# Editing a minibinder against an aminoglycoside phosphotransferase family protein

Target, an aminoglycoside phosphotransferase family protein from Bacillales: MWKESLAGVKSVELVKGLAKQLVFFLVGLHSISGEKVSRDLNLNVRNPREEMYNLYDKIQYKLFPSIRKDAQKEISQSFETFLKGEALSNLGITLLHGDFGASNILWNPETSMISGIIDFGGSGLGDPAYDFAGIFSSYGEDFFNMCINLYPNGTEIFERVKFYKSTFALQEALHGFENNDRQAFENGIKDYR

Starting minibinder, 63 residues: MSEEQLKAFIELIAEAFRRAGIFSGKLTVEIIDGVVVFVIRDDDDDDDDDDDGLYRLRLRRLQ

The two are predicted to dock like this:
Amino acid sequence: MWKESLAGVKSVELVKGLAKQLVFFLVGLHSISGEKVSRDLNLNVRNPREEMYNLYDKIQYKLFPSIRKDAQKEISQSFETFLKGEALSNLGITLLHGDFGASNILWNPETSMISGIIDFGGSGLGDPAYDFAGIFSSYGEDFFNMCINLYPNGTEIFERVKFYKSTFALQEALHGFENNDRQAFENGIKDYR
Amino acid sequence: MSEEQLKAFIELIAEAFRRAGIFSGKLTVEIIDGVVVFVIRDDDDDDDDDDDGLYRLRLRRLQ
């Protein structure tokens, strides 16, 4: 049974410590080789171009009728720029958490240390930038910047992280649409109406 | 995923925890509703039983 903390971290020094712990965990995770691990462990491969193309298609078909026209243009421009991007062509795949955000990161408030990471159900091999999008979405730009500055080659993944994070509200809306979850739909679509 | 494959996956994740220095006590692997959970517990504590110390990390946005 999980409990949410009622108090956040209040010290910059403690926040920096947590950023270091999360990044060092991700560096370790993302250092795990893709193809060999995929075969040995029968892990899913999350091709970022294919995944985002499929997401874009669903957003257009299922969500655009509920989205104002100027937002439709912005979404289309963002997805099409990403999908045509050359960075995806030579992207090394690594082991991901796949849902690396506040709902799945546990800490001990007495020690201000990470105490657990949960829900590896979406784990597989893919773009390491995706795990940082969860950090950005959950904890905001300042904390994300702390994390990305500690990550080897962080500047090289920055634009992909921003793109992935930009899709999360639409993913929530899509989930709500597909599963008749009105709250998730409204939460996800609200800024696009 | 076979049992052997799951064990190998768990060992990879445990190594990521160790490399990060997050592991200072007992690393416990639990399966809750079919989801693998990695929890770090203090070896010195008795179980308090009602509260297993599993809190989601929430941060205030830095200003």
């Amino acid at each position: 049974m999980w409990k949410e903390s009622l108090a956040g971290v209040k010290s910059v020094e403690l926040v920096k410590g947590l950023a270091k712990q999360l990044v060092f965990f991700l560096v370790g995770l993302h250092s795990i080789s893709g193809e060999k691990v995929s075969r040995d462990l029968n892990l899913n491969v999350r091709n970022p171009r294919e995944e985002m193309y499929n997401l874009y298609d669903k957003i257009q078909y299922k969500l655009f009728p509920s989205i104002r026209k100027d937002a439709q243009k912005e979404i289309s421009q963002s997805f099409e720029t990403f999908l045509k991007g050359e960075a995806l062509s030579n992207l090394g795949i690594t082991l991901l958490h796949g849902d690396f955000g506040a709902s799945n990161i546990l800490w001990n408030p007495e020690t201000s240390m990470i105490s657990g990471i949960i829900d590896f159900g979406g784990s597989g091999l893919g773009d390491p930038a995706y795990d940082f999008a969860g950090i950005f979405s959950s904890y905001g730009e300042d904390f994300f910047n702390m994390c990305i500055n500690l990550y080897p080659n962080g500047t090289e993944i920055f634009e992909r992280v921003k793109f992935y994070k930009s899709t999360f509200a639409l993913q929530e809306a899509l989930h709500g649409f597909e599963n008749n979850d009105r709250q998730a739909f409204e939460n996800g679509i609200k800024d696009y109406r | 995923m076979s049992e052997e494959q799951l064990k190998a996956f768990i060992e990879l994740i445990a190594e990521a925890f160790r490399r990060a220095g997050i592991f200072s006590g007992k690393l416990t692997v639990e399966i809750i509703d079919g989801v693998v959970v990695f929890v770090i517990r203090d070896d010195d504590d008795d179980d308090d039983d009602d509260d297993d110390g599993l809190y989601r990390l929430r941060l205030r946005r830095l200003q």

The binder's first helix lies against a largely hydrophobic target surface that includes Phe25, Leu29, Ile32 and Phe120. Its second strand pairs with the target's Ser115 and Ile117, and the following loop runs along the target's N-terminus and its strand from Ile105 to Trp107.

All structures and changes in binding described here are predictions, not measurements. Each trial is compared with the parent, the best design so far.

## Trial 1: V37P

The binder's Val37, in the second strand, touches the target's Trp2 and Ile118. Proline here is expected to reduce affinity and is not kept. The variant has no reliable modelled placement; proline's constrained backbone may distort the pairing strand.

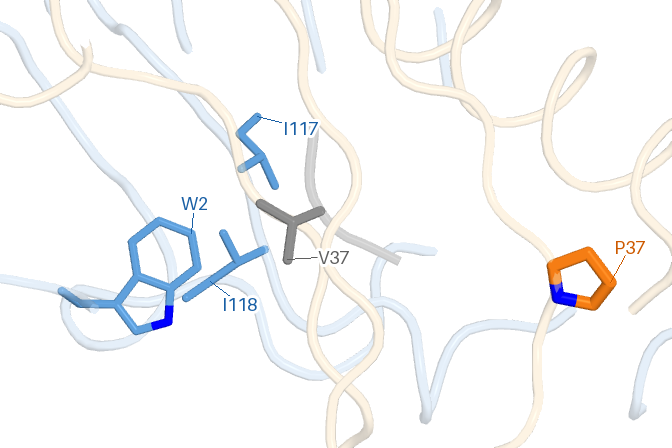
V37P laid onto the parent's pose near Trp2, Ile117 and Ile118, with the old side chain gray, the new one orange and target residues blue. Throughout, dashed lines are the polar contacts of just the one model drawn; the description keeps to bonds found in a majority of the models.

## Trial 2: Q5T and Y55Q

The binder's helical Gln5 contacts target Leu41. Its loop residue Tyr55 lies against target Lys3, Glu4, Ser5 and Pro109 and shares a backbone hydrogen bond with Trp107. Together the edits are expected to reduce affinity, and both are dropped. No dependable complex emerges. Losing the aromatic ring could be responsible, but the two effects cannot be separated.

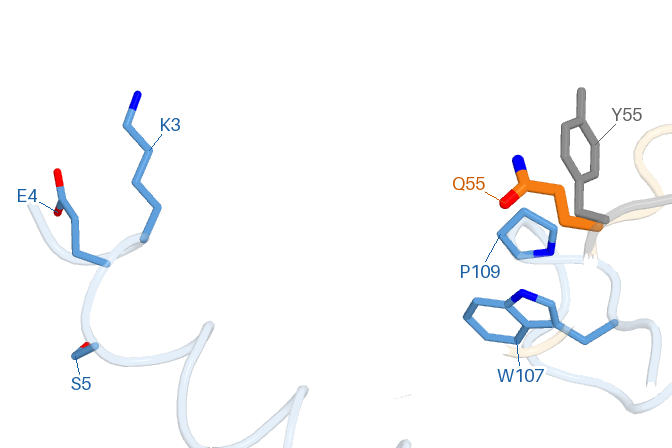
Y55Q with target Lys3, Glu4, Ser5, Trp107 and Pro109.

## Trial 3: A16W

Ala16, on the binder's helix, faces target Phe25, Gly28 and Leu29. Reduced affinity is expected with tryptophan, so the parent stays. The binder can no longer be placed with confidence, probably because the indole is too large for the space between the helices.

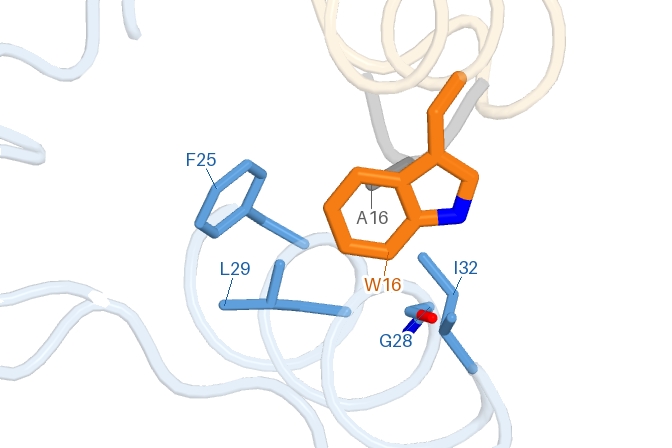
A16W with target Phe25, Gly28, Leu29 and Ile32.

## Trial 4: I22D

Ile22, in the loop after the binder's helix, touches target Gln21. Aspartate is expected to enhance affinity, and this variant becomes the parent.

Asp22 contacts both Gln21 and Phe24 of the target. The binder's Arg19 now reaches target Ser31 and Ile32, and its Leu12 meets target Val37, while the binder's own Val37 loses target Trp2. A polar loop residue may let the helix settle differently.

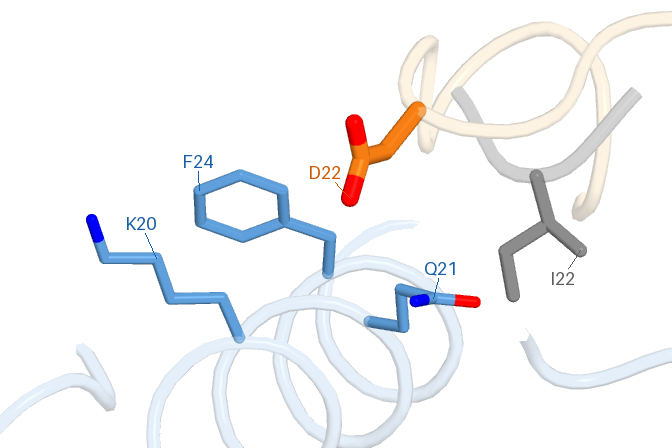
I22D near target Lys20, Gln21 and Phe24, with the old binder laid onto the new pose.

## Trial 5: D22F and R56Q

Binder Asp22 touches target Gln21 and Phe24. Arg56, in the binder's later loop, contacts target Trp2 and Ser103 and hydrogen-bonds to the Ser103 backbone. The pair of edits is expected to reduce affinity and is discarded.

Phe22 meets target Gln21, Phe25 and Ile114, but Gln56 only grazes Leu106 and Ile118. The binder shifts, and its Arg19 loses target Ser31 and Ile32. Either edit could account for the outcome.

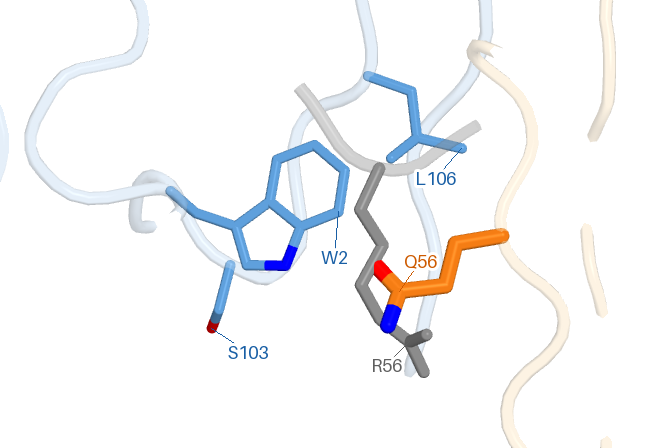
R56Q near target Trp2, Ser103 and Leu106, with the old binder laid onto the new pose.

## Trial 6: F38I

The binder's strand residue Phe38 pairs its backbone with target Ile117 and rests against Phe120. Isoleucine is expected to reduce affinity sharply, so phenylalanine stays. No convincing binding arrangement remains, suggesting that a shorter, branched side chain cannot replace the aromatic contact.

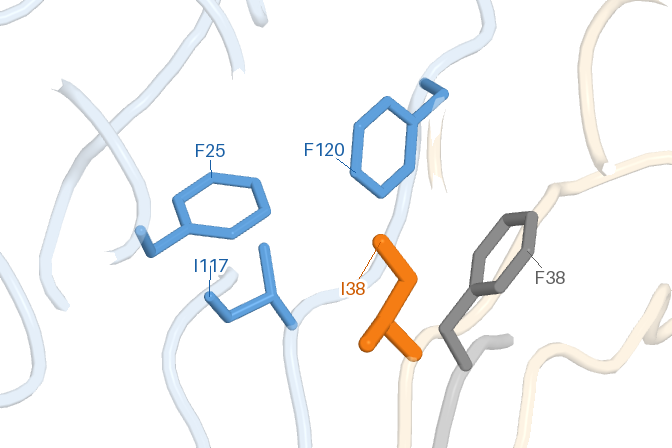
F38I with target Phe25, Ile117 and Phe120.

## Trial 7: L54Q

Leu54, in the binder's loop, sits against target Trp2 and Leu106 and forms a backbone hydrogen bond with Lys3. Glutamine brings an expected reduction in affinity and is rejected. It merely brushes target Leu106, Trp107 and Ser115, and the salt bridge from binder Arg58 to target Glu4 disappears. A polar amide probably suits this hydrophobic patch poorly.

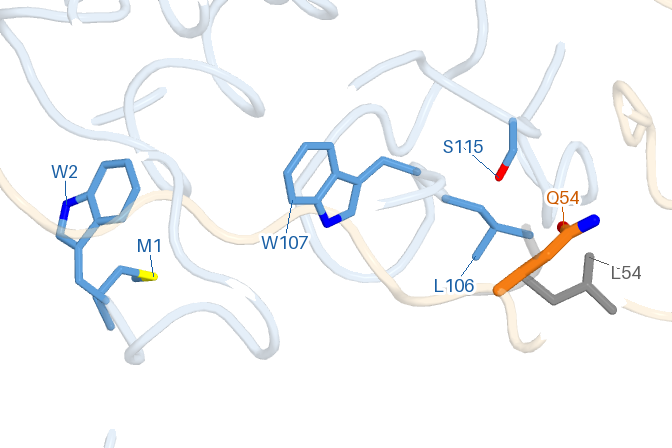
L54Q with target Met1, Trp2, Leu106, Trp107 and Ser115.

## Trial 8: R58I

The binder's loop residue Arg58 forms a salt bridge with target Glu4. Isoleucine is expected to leave affinity about the same, and the parent is retained. Ile58 makes only glancing contact with target Ser5, Ala7 and Gly8. The salt bridge therefore seems to contribute little, as is common when water competes for the charges.

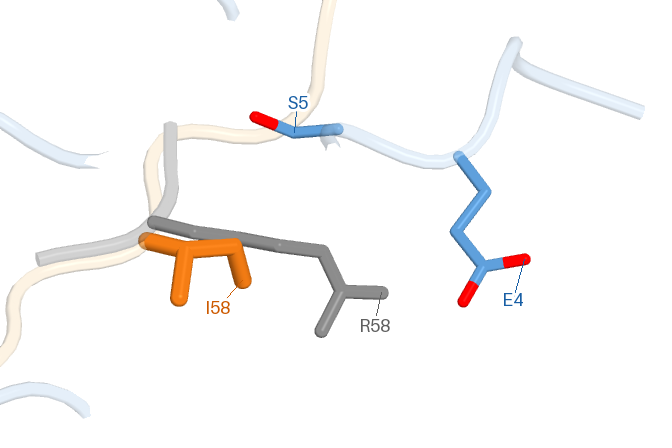
R58I with target Glu4 and Ser5.

## Trial 9: L54G

This edit puts glycine at binder Leu54, which contacts target Trp2, Lys3 and Leu106. It is expected to reduce affinity and is not carried forward.

Gly54 has no stable target contact, and the binder moves. Its Tyr55 loses target Trp107 and Pro109, and its Arg56 loses the hydrogen bond to Ser103. Taken with L54Q, this suggests that leucine's hydrophobic bulk steadies the surrounding loop.

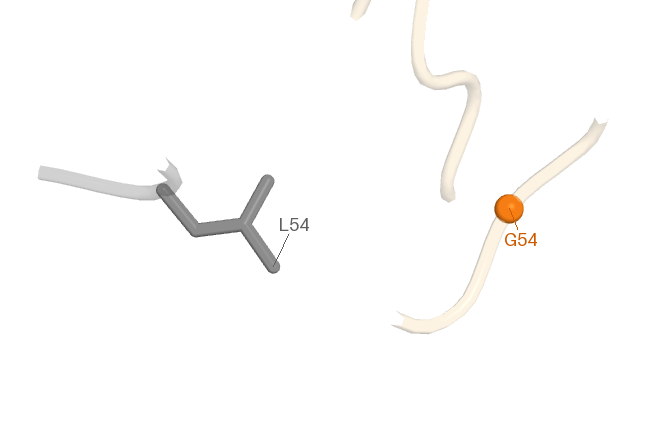
L54G, with the old binder laid onto the new pose and no target residue near enough to draw.

## Trial 10: R19K

From the binder's helix, Arg19 hydrogen-bonds to both the backbone and side chain of target Ser31 and touches Ile32. With lysine, reduced affinity is expected, so arginine remains.

Lys19 touches target Gly28 and still bonds to Ser31, but lacks the backbone bond and the Ile32 contact. Other helix contacts are gained, apparently without compensating. Arginine's reach and branched hydrogen-bonding group may matter more than charge alone.

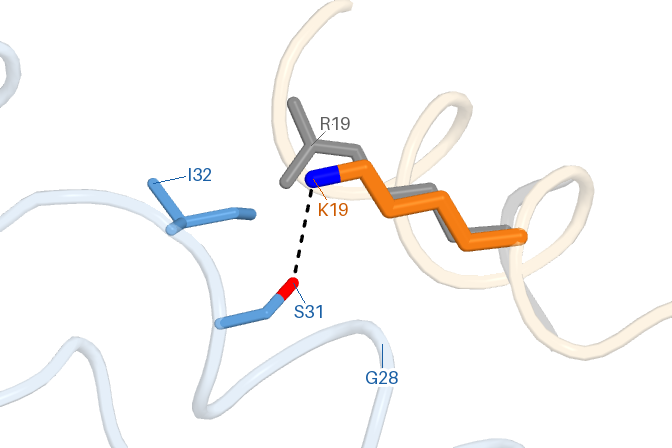
R19K with target Gly28, Ser31 and Ile32.

## Trial 11: A16V

In the current parent, the binder's helical Ala16 touches target Leu29. Valine is expected to enhance affinity and joins the parent.

Val16 contacts target Phe25, Gly28 and Leu29. Binder Gln5 gains target Asp40 and Leu41, and binder Phe9 gains Leu43, although Arg19 gives up its bonds to target Ser31. Valine plausibly fills a space that alanine underfills and tryptophan overflows.

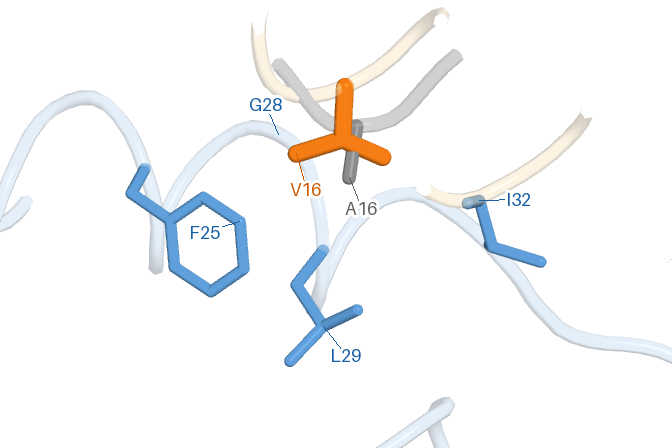
A16V with target Phe25, Gly28, Leu29 and Ile32.

## Trial 12: Y55W

The binder's Tyr55 now touches target Lys3 and Pro109 and pairs its backbone with Trp107. Tryptophan is expected to reduce affinity, leaving the parent unchanged. Trp55 finds no lasting contact and the binder shifts, separating its Leu54 from target Leu106 and its Arg56 from Ser103. The larger ring may not fit with the loop in place.

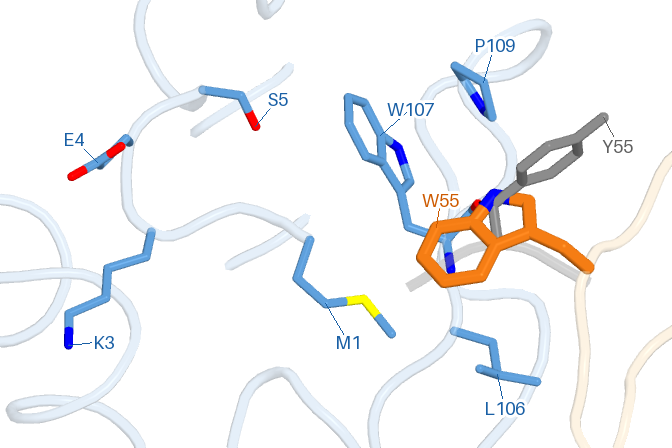
Y55W with target residues including Lys3, Leu106, Trp107 and Pro109.

## Trial 13: Y55F

Phenylalanine next replaces the same binder tyrosine, beside target Lys3, Trp107 and Pro109. Little change in affinity is expected, and the parent keeps Tyr55. Phe55 preserves the backbone bond to Trp107 and the Pro109 contact, so the hydroxyl appears dispensable.

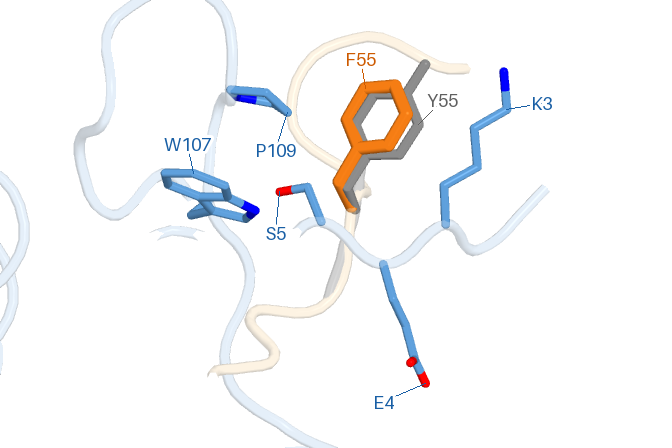
Y55F with target Lys3, Glu4, Ser5, Trp107 and Pro109.

## Trial 14: I40E

Ile40, in the binder's second strand, lies against target Ser115 and pairs with its backbone. A large reduction in affinity is expected from glutamate, which is rejected. The variant has no trustworthy placement. Bringing a charge into the strand junction may cost too much in lost hydration.

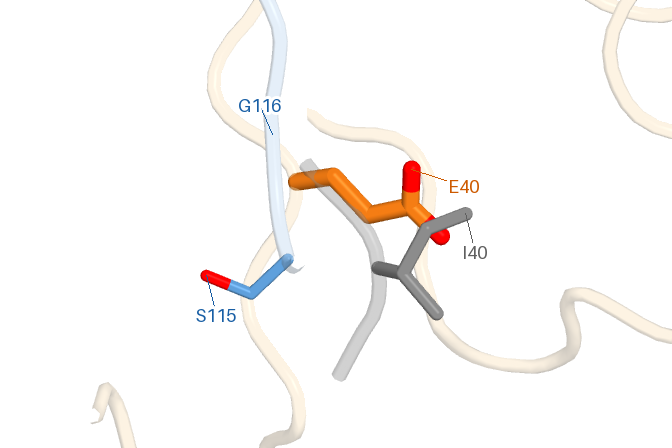
I40E laid onto the parent's pose near target Ser115 and Gly116.

## Trial 15: V36N

The binder's strand residue Val36 makes a backbone hydrogen bond with target Asp119. Expected affinity is essentially unchanged with asparagine, and the edit is not adopted. Asn36 keeps that bond, while binder Leu57 and Arg58 pick up target Leu18 and Leu6, respectively. This position probably tolerates the change because it binds through its backbone.

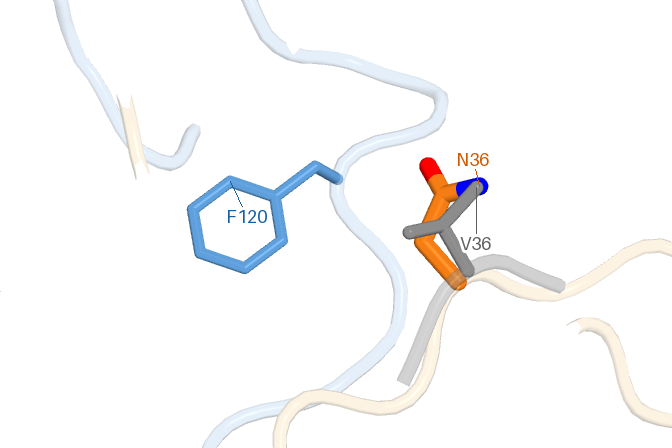
V36N with target Phe120.

## Trial 16: V37S and D52R

In this parent, the binder's strand residue Val37 touches target Trp2 and Ile118, while its loop residue Asp52 has no persistent target contact. The two edits are expected to enhance affinity greatly, and both are kept.

Ser37 still touches target Ile118 and adds a hydrogen bond to the Asp119 backbone. Binder Val35 gains target Gly121, and binder Val36 gains a backbone bond with Phe120. Arg52 finds no steady partner. The contacts suggest that serine helps extend the pairing that proline may have distorted, but neither edit is tested alone, and the charge reversal could also contribute.

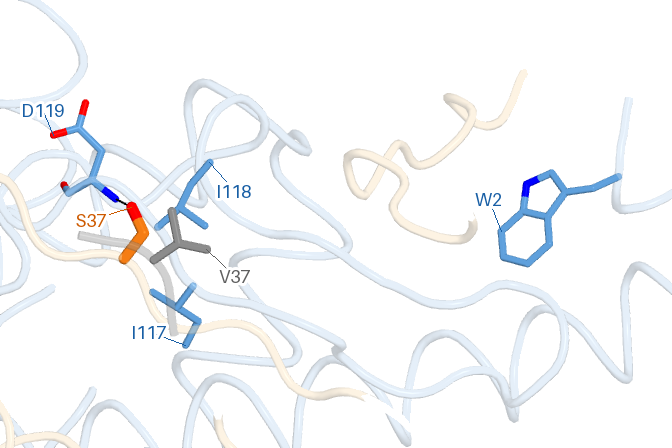
V37S with target Trp2, Ile117, Ile118 and Asp119.

## The design with A16V, I22D, V37S and D52R

The best design overall: MSEEQLKAFIELIAEVFRRAGDFSGKLTVEIIDGVVSFVIRDDDDDDDDDDRGLYRLRLRRLQ

Its modelled interface is confident, and its edits together are expected to enhance affinity greatly over the starting design.

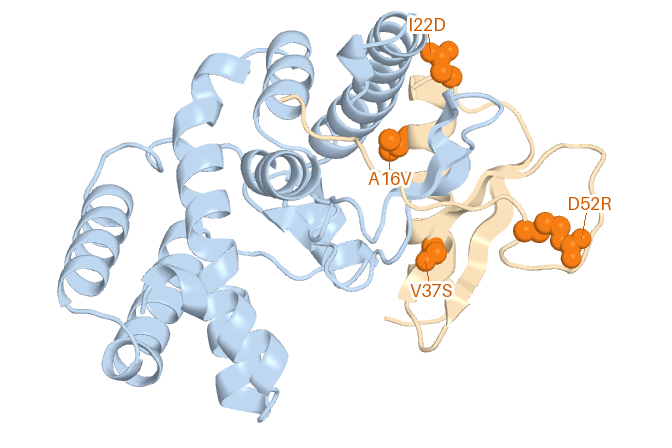
The whole final complex, with the target pale blue, the binder pale orange and side chains that differ from the start as orange spheres.

## What this target wants from a binder

Along the binder's helix, the predictions favor a hydrophobic face: Phe9, Leu12, Ile13, Val16 and Phe17 cover the surface around target Phe25, Ile32 and Phe120. Position 16 does best with valine's modest bulk and poorly with tryptophan. Arginine is preferred to lysine at 19, and aspartate to isoleucine at loop position 22.

In the binder's strand, they favor backbone pairing along target Ser115 to Phe120, with aromatic Phe38 and hydrophobic Ile40. F38I and I40E bring the largest predicted losses. Position 36 tolerates asparagine. At 37, small polar serine is favored in combination with Arg52, and proline is best avoided.

In the later loop, binder Tyr55, Arg56 and Leu57 hydrogen-bond to target Trp107, Ser103 and Ile105, and Leu59 covers target Tyr139 and Phe143. The predictions favor tyrosine or phenylalanine over tryptophan at 55. They also favor leucine over glutamine or glycine at 54, although Leu54 is not among the final design's contacts. The salt bridge from position 58 appears optional.